# Nanobody mutations at an aldolase interface

The target is 7,8-dihydroneopterin aldolase from Sporomusaceae.

Target sequence: MDSIRLQNMIFFGYHGALEAEQQIGQRFMLDAVLYLDLKSAGQSDDLRDTVNYADVYSVIKELVENRRFNLLEGLAEAIAQKILADFFIDKIDIVIRKPSAPVAGIFDYVEISITREKRK

Starting nanobody, numbered sequentially along the chain: EVQLVESGGGLVQPGGSLRLSCAASGFDFGYYNMHWVRQAPGKGLEWIGRISLVGLVFYAPSLKSLVTISRDNSKNTLYLQMNSLRAEDTATYYCVREDFEGGEFILDHWGQGTTVTVSS

Computed backbone of the complex, before any changes:
């Protein structure tokens, strides 16, 4: 299936269940993969036949920077639901990386990944 | 405190046009999807349409050719333009905000409504 990928979008946000995360904030890195048929747009060279990924980025930015979720799963769900509702895509993958996760250990980040389809 | 105040309602003849406004305050208006919903006397709620934070507009199929939803984020104002008005368009018209609550997007704040009466 054809796709548009928004790779490694970096935002500063206040998501997390811990008070310190909610007060101090941290970086979150996101990937979004939008699945849609790209053949029509490739043939027509017409913006009306594709999804405007700048608009998708703006919606994601709003949710990550201006909203607060306790869980990465909650943030990812909100992003997926909003994008599927407002854009003509069939399926979306959302990946969120949290490098400053409050877990005792040595690693690069905690990552969650979800896939959602229109019309479940 | 979130406030939505509709205006521009009144008496109009069949075939006429009317523009409703909704003044928003108490939240960052430009970051929210907004809806118009109406209720005819003695009837249930009828969804008219929505406009996304990036300006994408969606209409109820039966009203698509009769209405236009727009927003002016610099004035924190949502608009509904109605044309070719009919007696069945008599209703109270509500400005409604969409937000994420309990794992889904819901219509969380409603204005008091403005009444449109279409009468010959």
């Amino acid at each position: 299936m054809d796709s548009i990928r928004l790779q490694n979008m970096i935002f500063f946000g206040y998501h997390g269940a811990l008070e310190a995360e909610q007060q101090i904030g941290q970086r979150f890195m996101l990937d979004a993969v939008l699945y849609l048929d790209l053949k029509s747009a490739g043939q027509s060279d017409d913006l009306r036949d594709t999804v405007n990924y700048a608009d998708v980025y703006s919606v994601i930015k709003e949710l990550v920077e201006n909203r607060r979720f306790n869980l990465l799963e909650g943030l990812a769900e909100a992003i997926a639901q909003k994008i599927l509702a407002d854009f003509f895509i069939d399926k979306i993958d959302i990946v969120i990386r949290k490098p400053s996760a409050p877990v005792a250990g040595i690693f690069d980040y905690v990552e969650i990944s979800i896939t959602r389809e229109k019309r479940k | 405190e979130v406030q939505l105040v509709e205006s521009g309602g009144g008496l109009v003849q069949p075939g006429g046009s009317l523009r409703l406004s909704c003044a928003a305050s108490g939240f960052d208006f430009g970051y929210y999807n907004m809806h118009w919903v109406r209720q005819a006397p003695g009837k249930g709620l009828e969804w008219i349409g929505r406009i996304s934070l990036v300006g994408l507009v969606f209409y109820a199929p039966s009203l698509k050719s009769l209405v236009t939803i727009s927003r002016d984020n610099s004035k924190n104002t949502l608009y509904l333009q109605m044309n070719s008005l009919r007696a069945e368009d008599t209703a109270t018209y509500y400005c409604v905000r969409e937000d994420f609550e309990g794992g889904e997007f819901i219509l969380d704040h409603w204005g008091q409504g403005t009444t449109v009466t279409v009468s010959s």

All structures and binding effects here are computed rather than measured, so they may be mistaken.

## CDR2 at positions 53 and 58

The first design makes L53F in the starting nanobody, where L53 rests against V59 on a target helix. The variant is predicted to associate far less readily than the start, which remains the working design. It has no reliable bound structure to inspect. The bulkier ring may be hard to accommodate as this particular binder sits, but that is a guess.

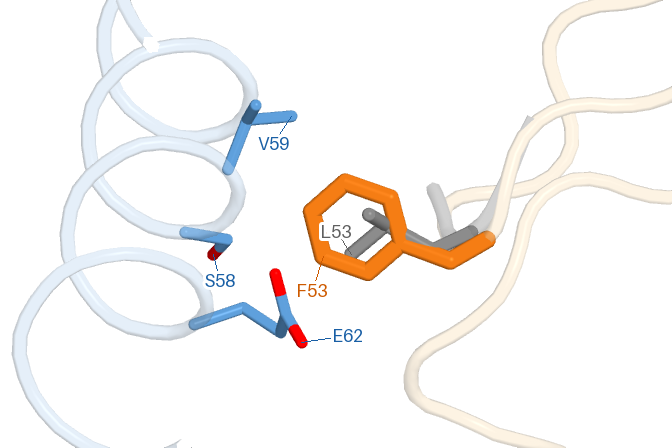
L53F laid onto the earlier design's pose, with the old side chain gray, the new one orange, and target S58, V59 and E62 blue. In every panel, a dashed line is a polar contact in that particular model; the discussion ignores those that don't recur across predictions.

F58K replaces a ring that lies against target D86. With lysine in place, the binder is expected to bind far worse than the working design, and no convincing pose emerges. A lysine beside an aspartate looks attractive on paper, but a flexible charged chain may be a poor substitute for the ring's broad packing surface.

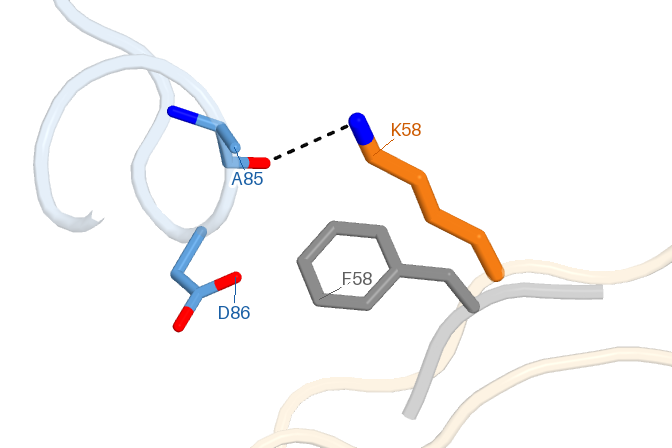
F58K beside target A85 and D86.

L53Y puts a phenol ring in place of the leucine touching target V59. The predicted effect on binding, judged against the working design, is a large reduction. The binder's placement is again uncertain. Since phenylalanine fares similarly in this background, the tyrosine hydroxyl is unlikely to be the whole problem.

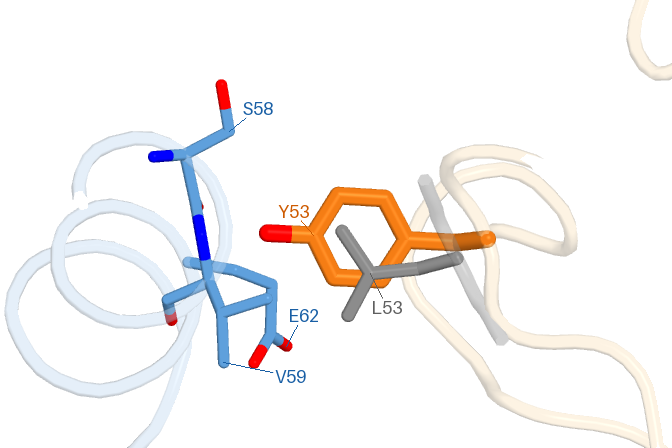
L53Y overlaid on the earlier design's pose, with target S58, V59 and E62.

## The far end of CDR3

I106V removes one carbon from a residue that has no lasting contact with the target. Once it is made, the binder is predicted to grip about as tightly as the working design does. Valine makes no stable contact either, which probably explains the indifference. I106 stays.

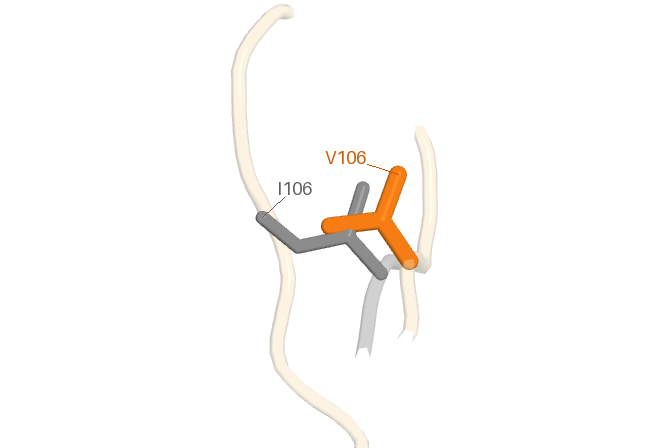
I106V, with no target residue near enough to draw.

G103S adds a side chain to a glycine whose backbone hydrogen-bonds to target Q81. Predicted binding is down against the working design. The serine touches target E77, but the bond to Q81 is gone. Binder F100 trades target F69 for L63 and K82, and binder F105 loses target A78. Glycine may permit a loop shape that serine disturbs, and it is kept.

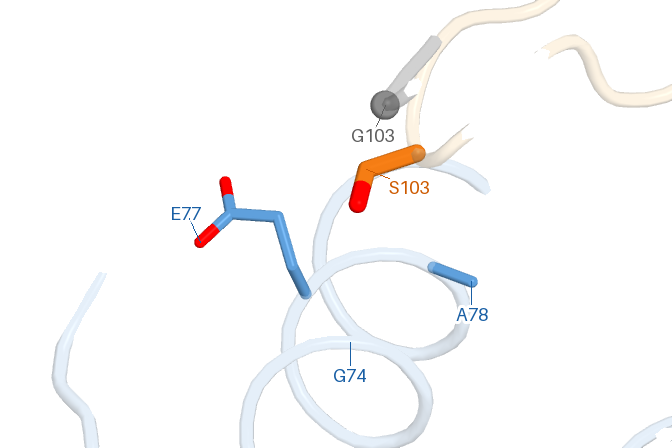
G103S with target G74, E77 and A78.

## Around the target's charged side chains

R50Y changes a CDR2 arginine that forms a salt bridge with target D86 and a hydrogen bond to the backbone of target A85. If it is applied to the working design, binding is expected to fall sharply. The variant cannot be placed with confidence. Tyrosine has no positive charge, so losing the ion pair is a likely cause.

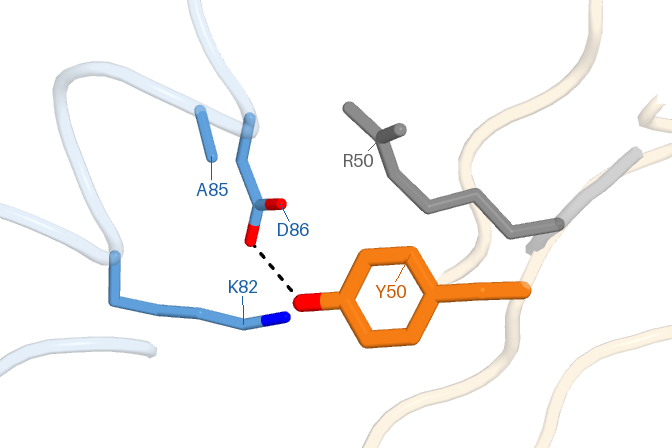
R50Y near target K82, A85 and D86.

In CDR3, D99S swaps the aspartate paired with target R67 for a small neutral residue. This design is predicted to associate much less readily than the working design. There is no dependable pose, but serine cannot form a salt bridge, which suggests that the pair helps anchor the loop.

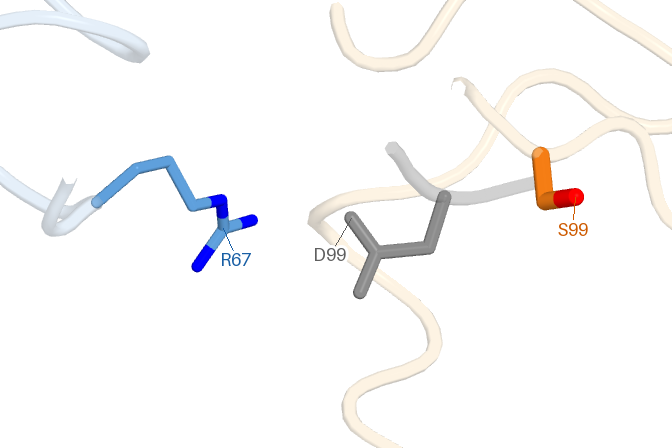
D99S and target R67.

F58E returns to the CDR2 ring lying against target D86. With glutamate there, the binder is modelled as binding far worse than the working design, and its position is unresolved. Repulsion from D86 could contribute. However, both charges do badly here, so loss of the ring's packing is the simpler inference.

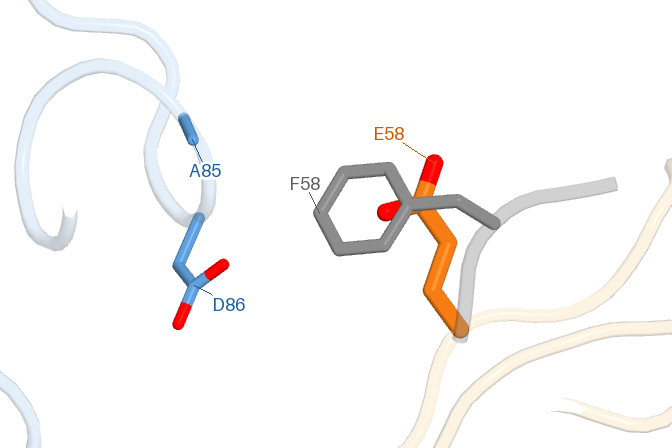
F58E next to target A85 and D86.

Y31K alters a CDR1 tyrosine that leans on target E62 and N66. Its computed effect, relative to the working design, is a large loss of binding. No trustworthy complex is available, so contacts cannot explain the result. The starting sequence is still the working design.

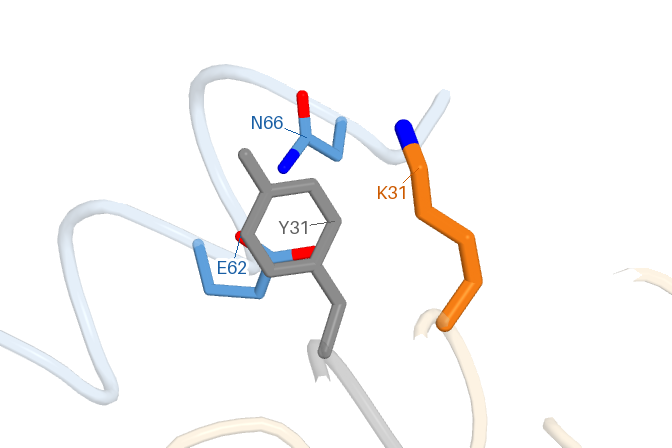
Y31K with target E62 and N66.

## Position 105 and the CDR2 contacts

F105W enlarges a CDR3 ring that sits against target A78, Q81 and K82. Once it is made, the binder is predicted to grip the target more tightly than the working design does.

Tryptophan keeps those contacts, reaches target L63 and R67, and hydrogen-bonds to the backbone of target A78. The backbone of binder Y31 also gains a hydrogen bond to target R67. The indole probably suits this spot because it is wide enough to span two helices and carries an NH donor that phenylalanine lacks. F105W joins the working design.

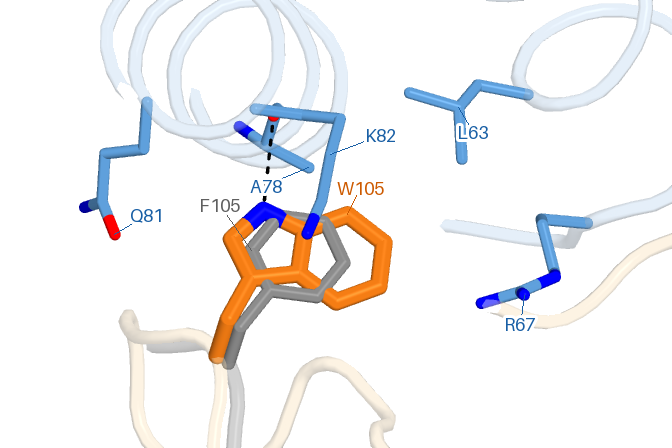
F105W among target L63, R67, A78, Q81 and K82.

R50Y is now made alongside W105, with the arginine still bonded to target D86 and the A85 backbone. Predicted binding is far down against the working design. This time the tyrosine can be seen hydrogen-bonding to D86, but the salt bridge and backbone bond are missing. A neutral hydrogen bond apparently cannot replace them.

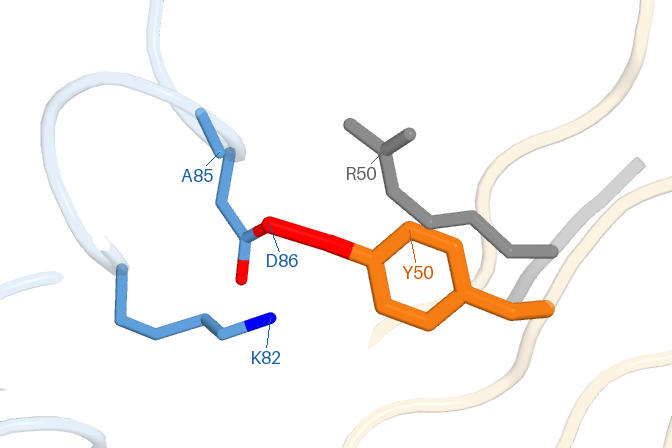
R50Y in the W105 background, with target K82, A85 and D86.

W105Y puts a smaller aromatic in place of the indole spanning target L63, R67, A78, Q81 and K82. If it is applied to the working design, binding is predicted to drop steeply. Tyrosine keeps the backbone hydrogen bond to A78 but no longer reaches L63 or R67. Binder N33, L53 and V54 also lose contacts with target D86, V59 and D55, respectively. This suggests that the hydrogen bond is not enough without tryptophan's reach.

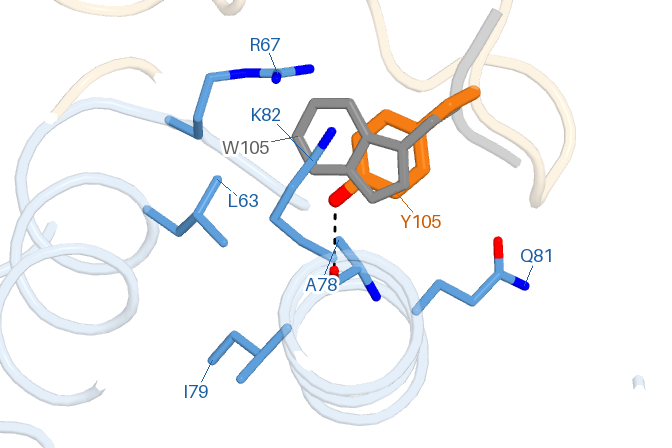
W105Y surrounded by target L63, R67, A78, I79, Q81 and K82.

L53N puts a polar side chain of similar size where leucine now touches target V59 and E62. The variant is expected to associate less readily than the working design. Asparagine hydrogen-bonds to E62 but leaves V59. Binder L56 gains target D55, while binder Y31 loses target E62 and binder N33 loses target K82 and D86. The new bond seems not to repay the lost hydrophobic packing and neighbouring contacts.

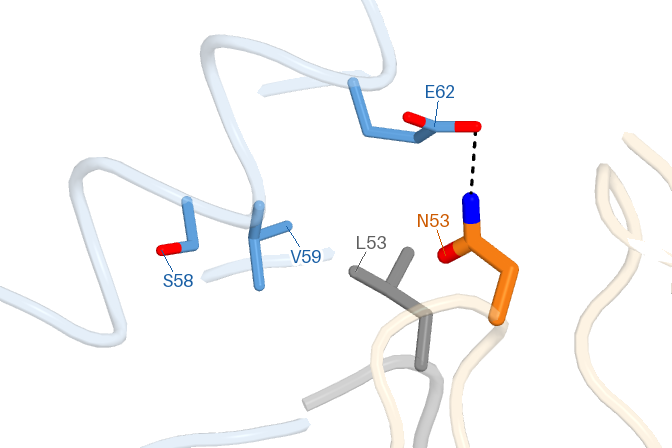
L53N beside target S58, V59 and E62.

R50I substitutes a branched hydrocarbon for the arginine that holds target A85 and D86. With it in place, the binder is predicted to bind far worse than the working design, and no credible pose is found. Isoleucine offers neither a charge nor a side-chain donor, which fits the idea that this position needs arginine's polar interactions.

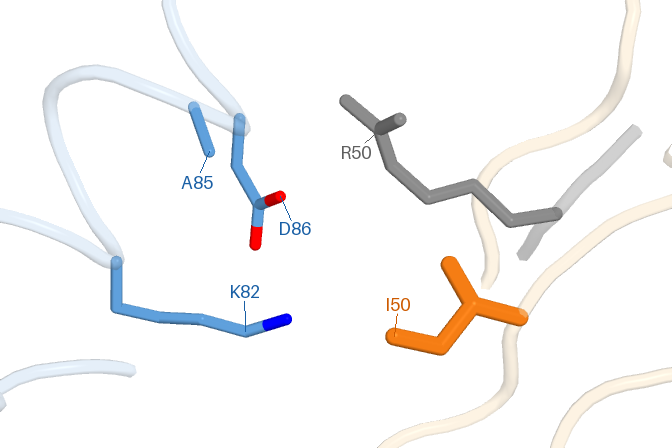
R50I near target K82, A85 and D86.

W105Q exchanges the indole, which lies across two target helices and bonds to the A78 backbone, for a flexible amide. The modelled effect is a large reduction in binding relative to the working design. Glutamine finds no lasting contact, and the whole binder shifts. Binder D28 and G30 now engage target R67, while binder Y31 leaves target E62, N66 and R67 for L63. The large ring seems to help set the binder's orientation, and W105 is retained.

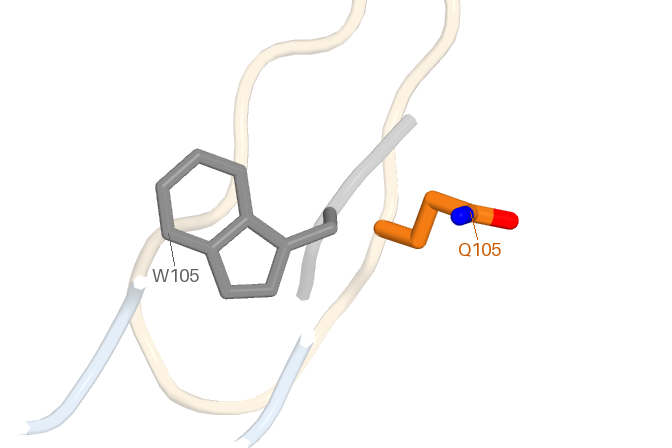
W105Q with the old binder laid onto the new pose and no target residue close enough to draw.

L53F is made in the W105 background, replacing the leucine against target V59 and E62. The resulting binder is predicted to hold the target more tightly than the working design does. Phenylalanine keeps both contacts and adds target L63. Target D55 passes from binder V54 to L56, and binder N33 loses its packing against target K82 and its hydrogen bond to target D86.

The same mutation did very badly in the starting sequence, and the only difference is F105W. Both rings touch target L63, so tryptophan may settle the binder in a position where F53 fits. L53F is carried forward.

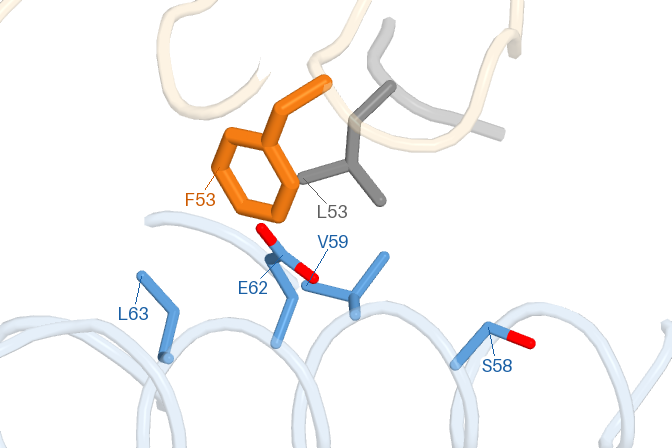
L53F in the W105 background, with target S58, V59, E62 and L63.

## CDR1 at positions 33 and 31

N33D gives a negative charge to a residue that now only grazes target K82. Computed binding is up against the working design. Aspartate forms a salt bridge with K82, and binder F53 gains contact with that lysine too. The new charge also lies near target D86, but the attraction apparently outweighs this repulsion. N33D becomes part of the working design.

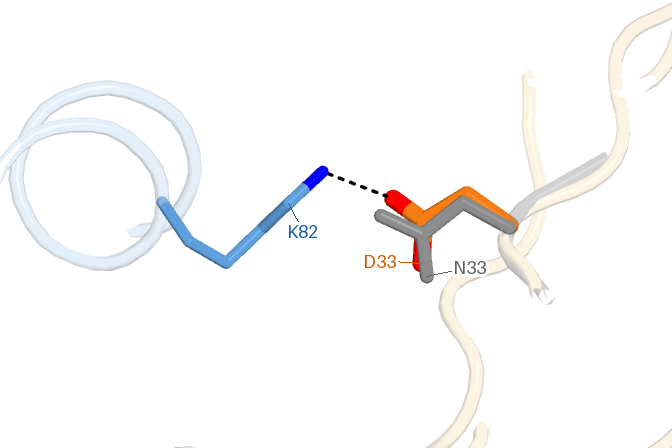
N33D and target K82.

Y31R replaces a tyrosine that now touches target N66 and bonds through its own backbone to target R67. If it is applied to the working design, binding is expected to stay about level. Arginine keeps those contacts, packs and forms a salt bridge with target E62, and hydrogen-bonds to N66, while binder Y32 loses target R67. That loss, or the cost of ordering and desolvating arginine, may cancel the gains. The mutation is not kept.

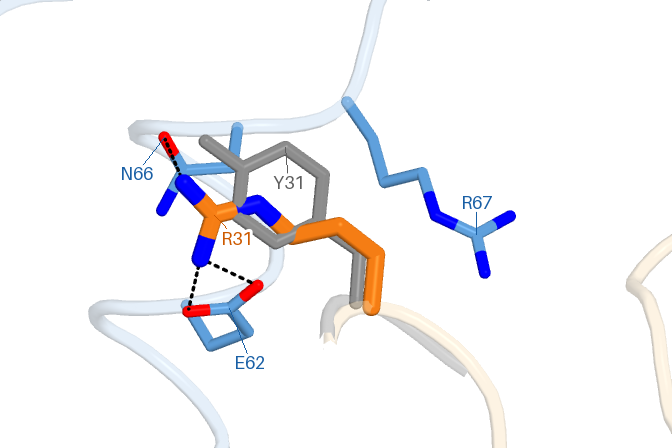
Y31R with target E62, N66 and R67.

Y31Q puts an amide at the same site, facing target N66 and R67. This variant is predicted to associate about as readily as the working design. Glutamine preserves both the packing and the backbone hydrogen bond, which may explain why side-chain identity matters little here. The earlier lysine result came from a different background and remains unexplained. Y31 stays.

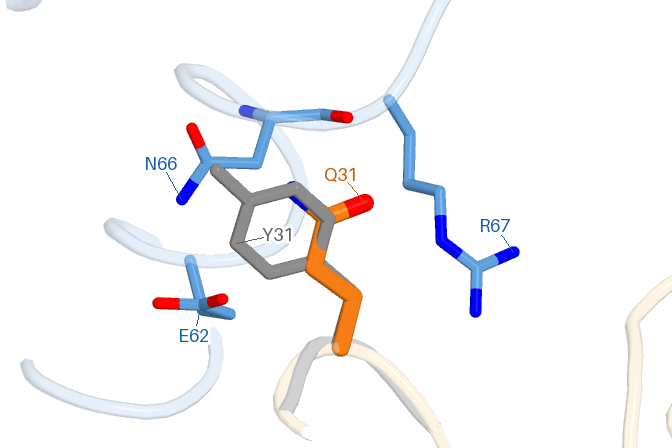
Y31Q with target E62, N66 and R67.

## The interface as a whole

The best design overall is N33D+L53F+F105W. It is predicted to bind far better than the start, and its interface is modelled with confidence.

Final sequence: EVQLVESGGGLVQPGGSLRLSCAASGFDFGYYDMHWVRQAPGKGLEWIGRISFVGLVFYAPSLKSLVTISRDNSKNTLYLQMNSLRAEDTATYYCVREDFEGGEWILDHWGQGTTVTVSS

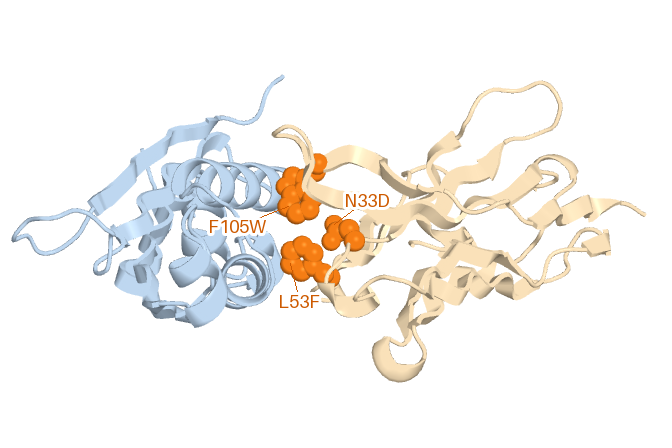
The whole final complex, with the target pale blue, the binder pale orange and the side chains of N33D+L53F+F105W as orange spheres.

The predictions favor large hydrophobic side chains laid across two target helices. Binder position 105 does best with tryptophan, which reaches from target L63 to A78, Q81 and K82 and donates a hydrogen bond to the target backbone. With it in place, position 53 prefers phenylalanine, against target V59, E62 and L63. Binder F58 adds packing against target D86. Binder V54, L56 and F100 also pack at the interface, although no mutation tests them.

Around that core, the predictions favor matched charges: binder R50 with target D86, binder D99 with target R67, and binder D33, alongside the untested E98, with target K82. Glycine is preferred to serine at binder position 103, where the backbone bonds to target Q81. Position 106 tolerates valine in the starting binder, and position 31 accepts tyrosine, arginine or glutamine in the final one.

The changes predicted to weaken binding are neutral replacements for binder R50 or D99, a charge at 58, tyrosine or glutamine at 105, and asparagine at 53. In the starting background, lysine at 31 and either ring at 53 are also best avoided. A new hydrogen bond or salt bridge does not by itself mean better predicted binding, and a mutation's value can reverse when another part of the interface changes.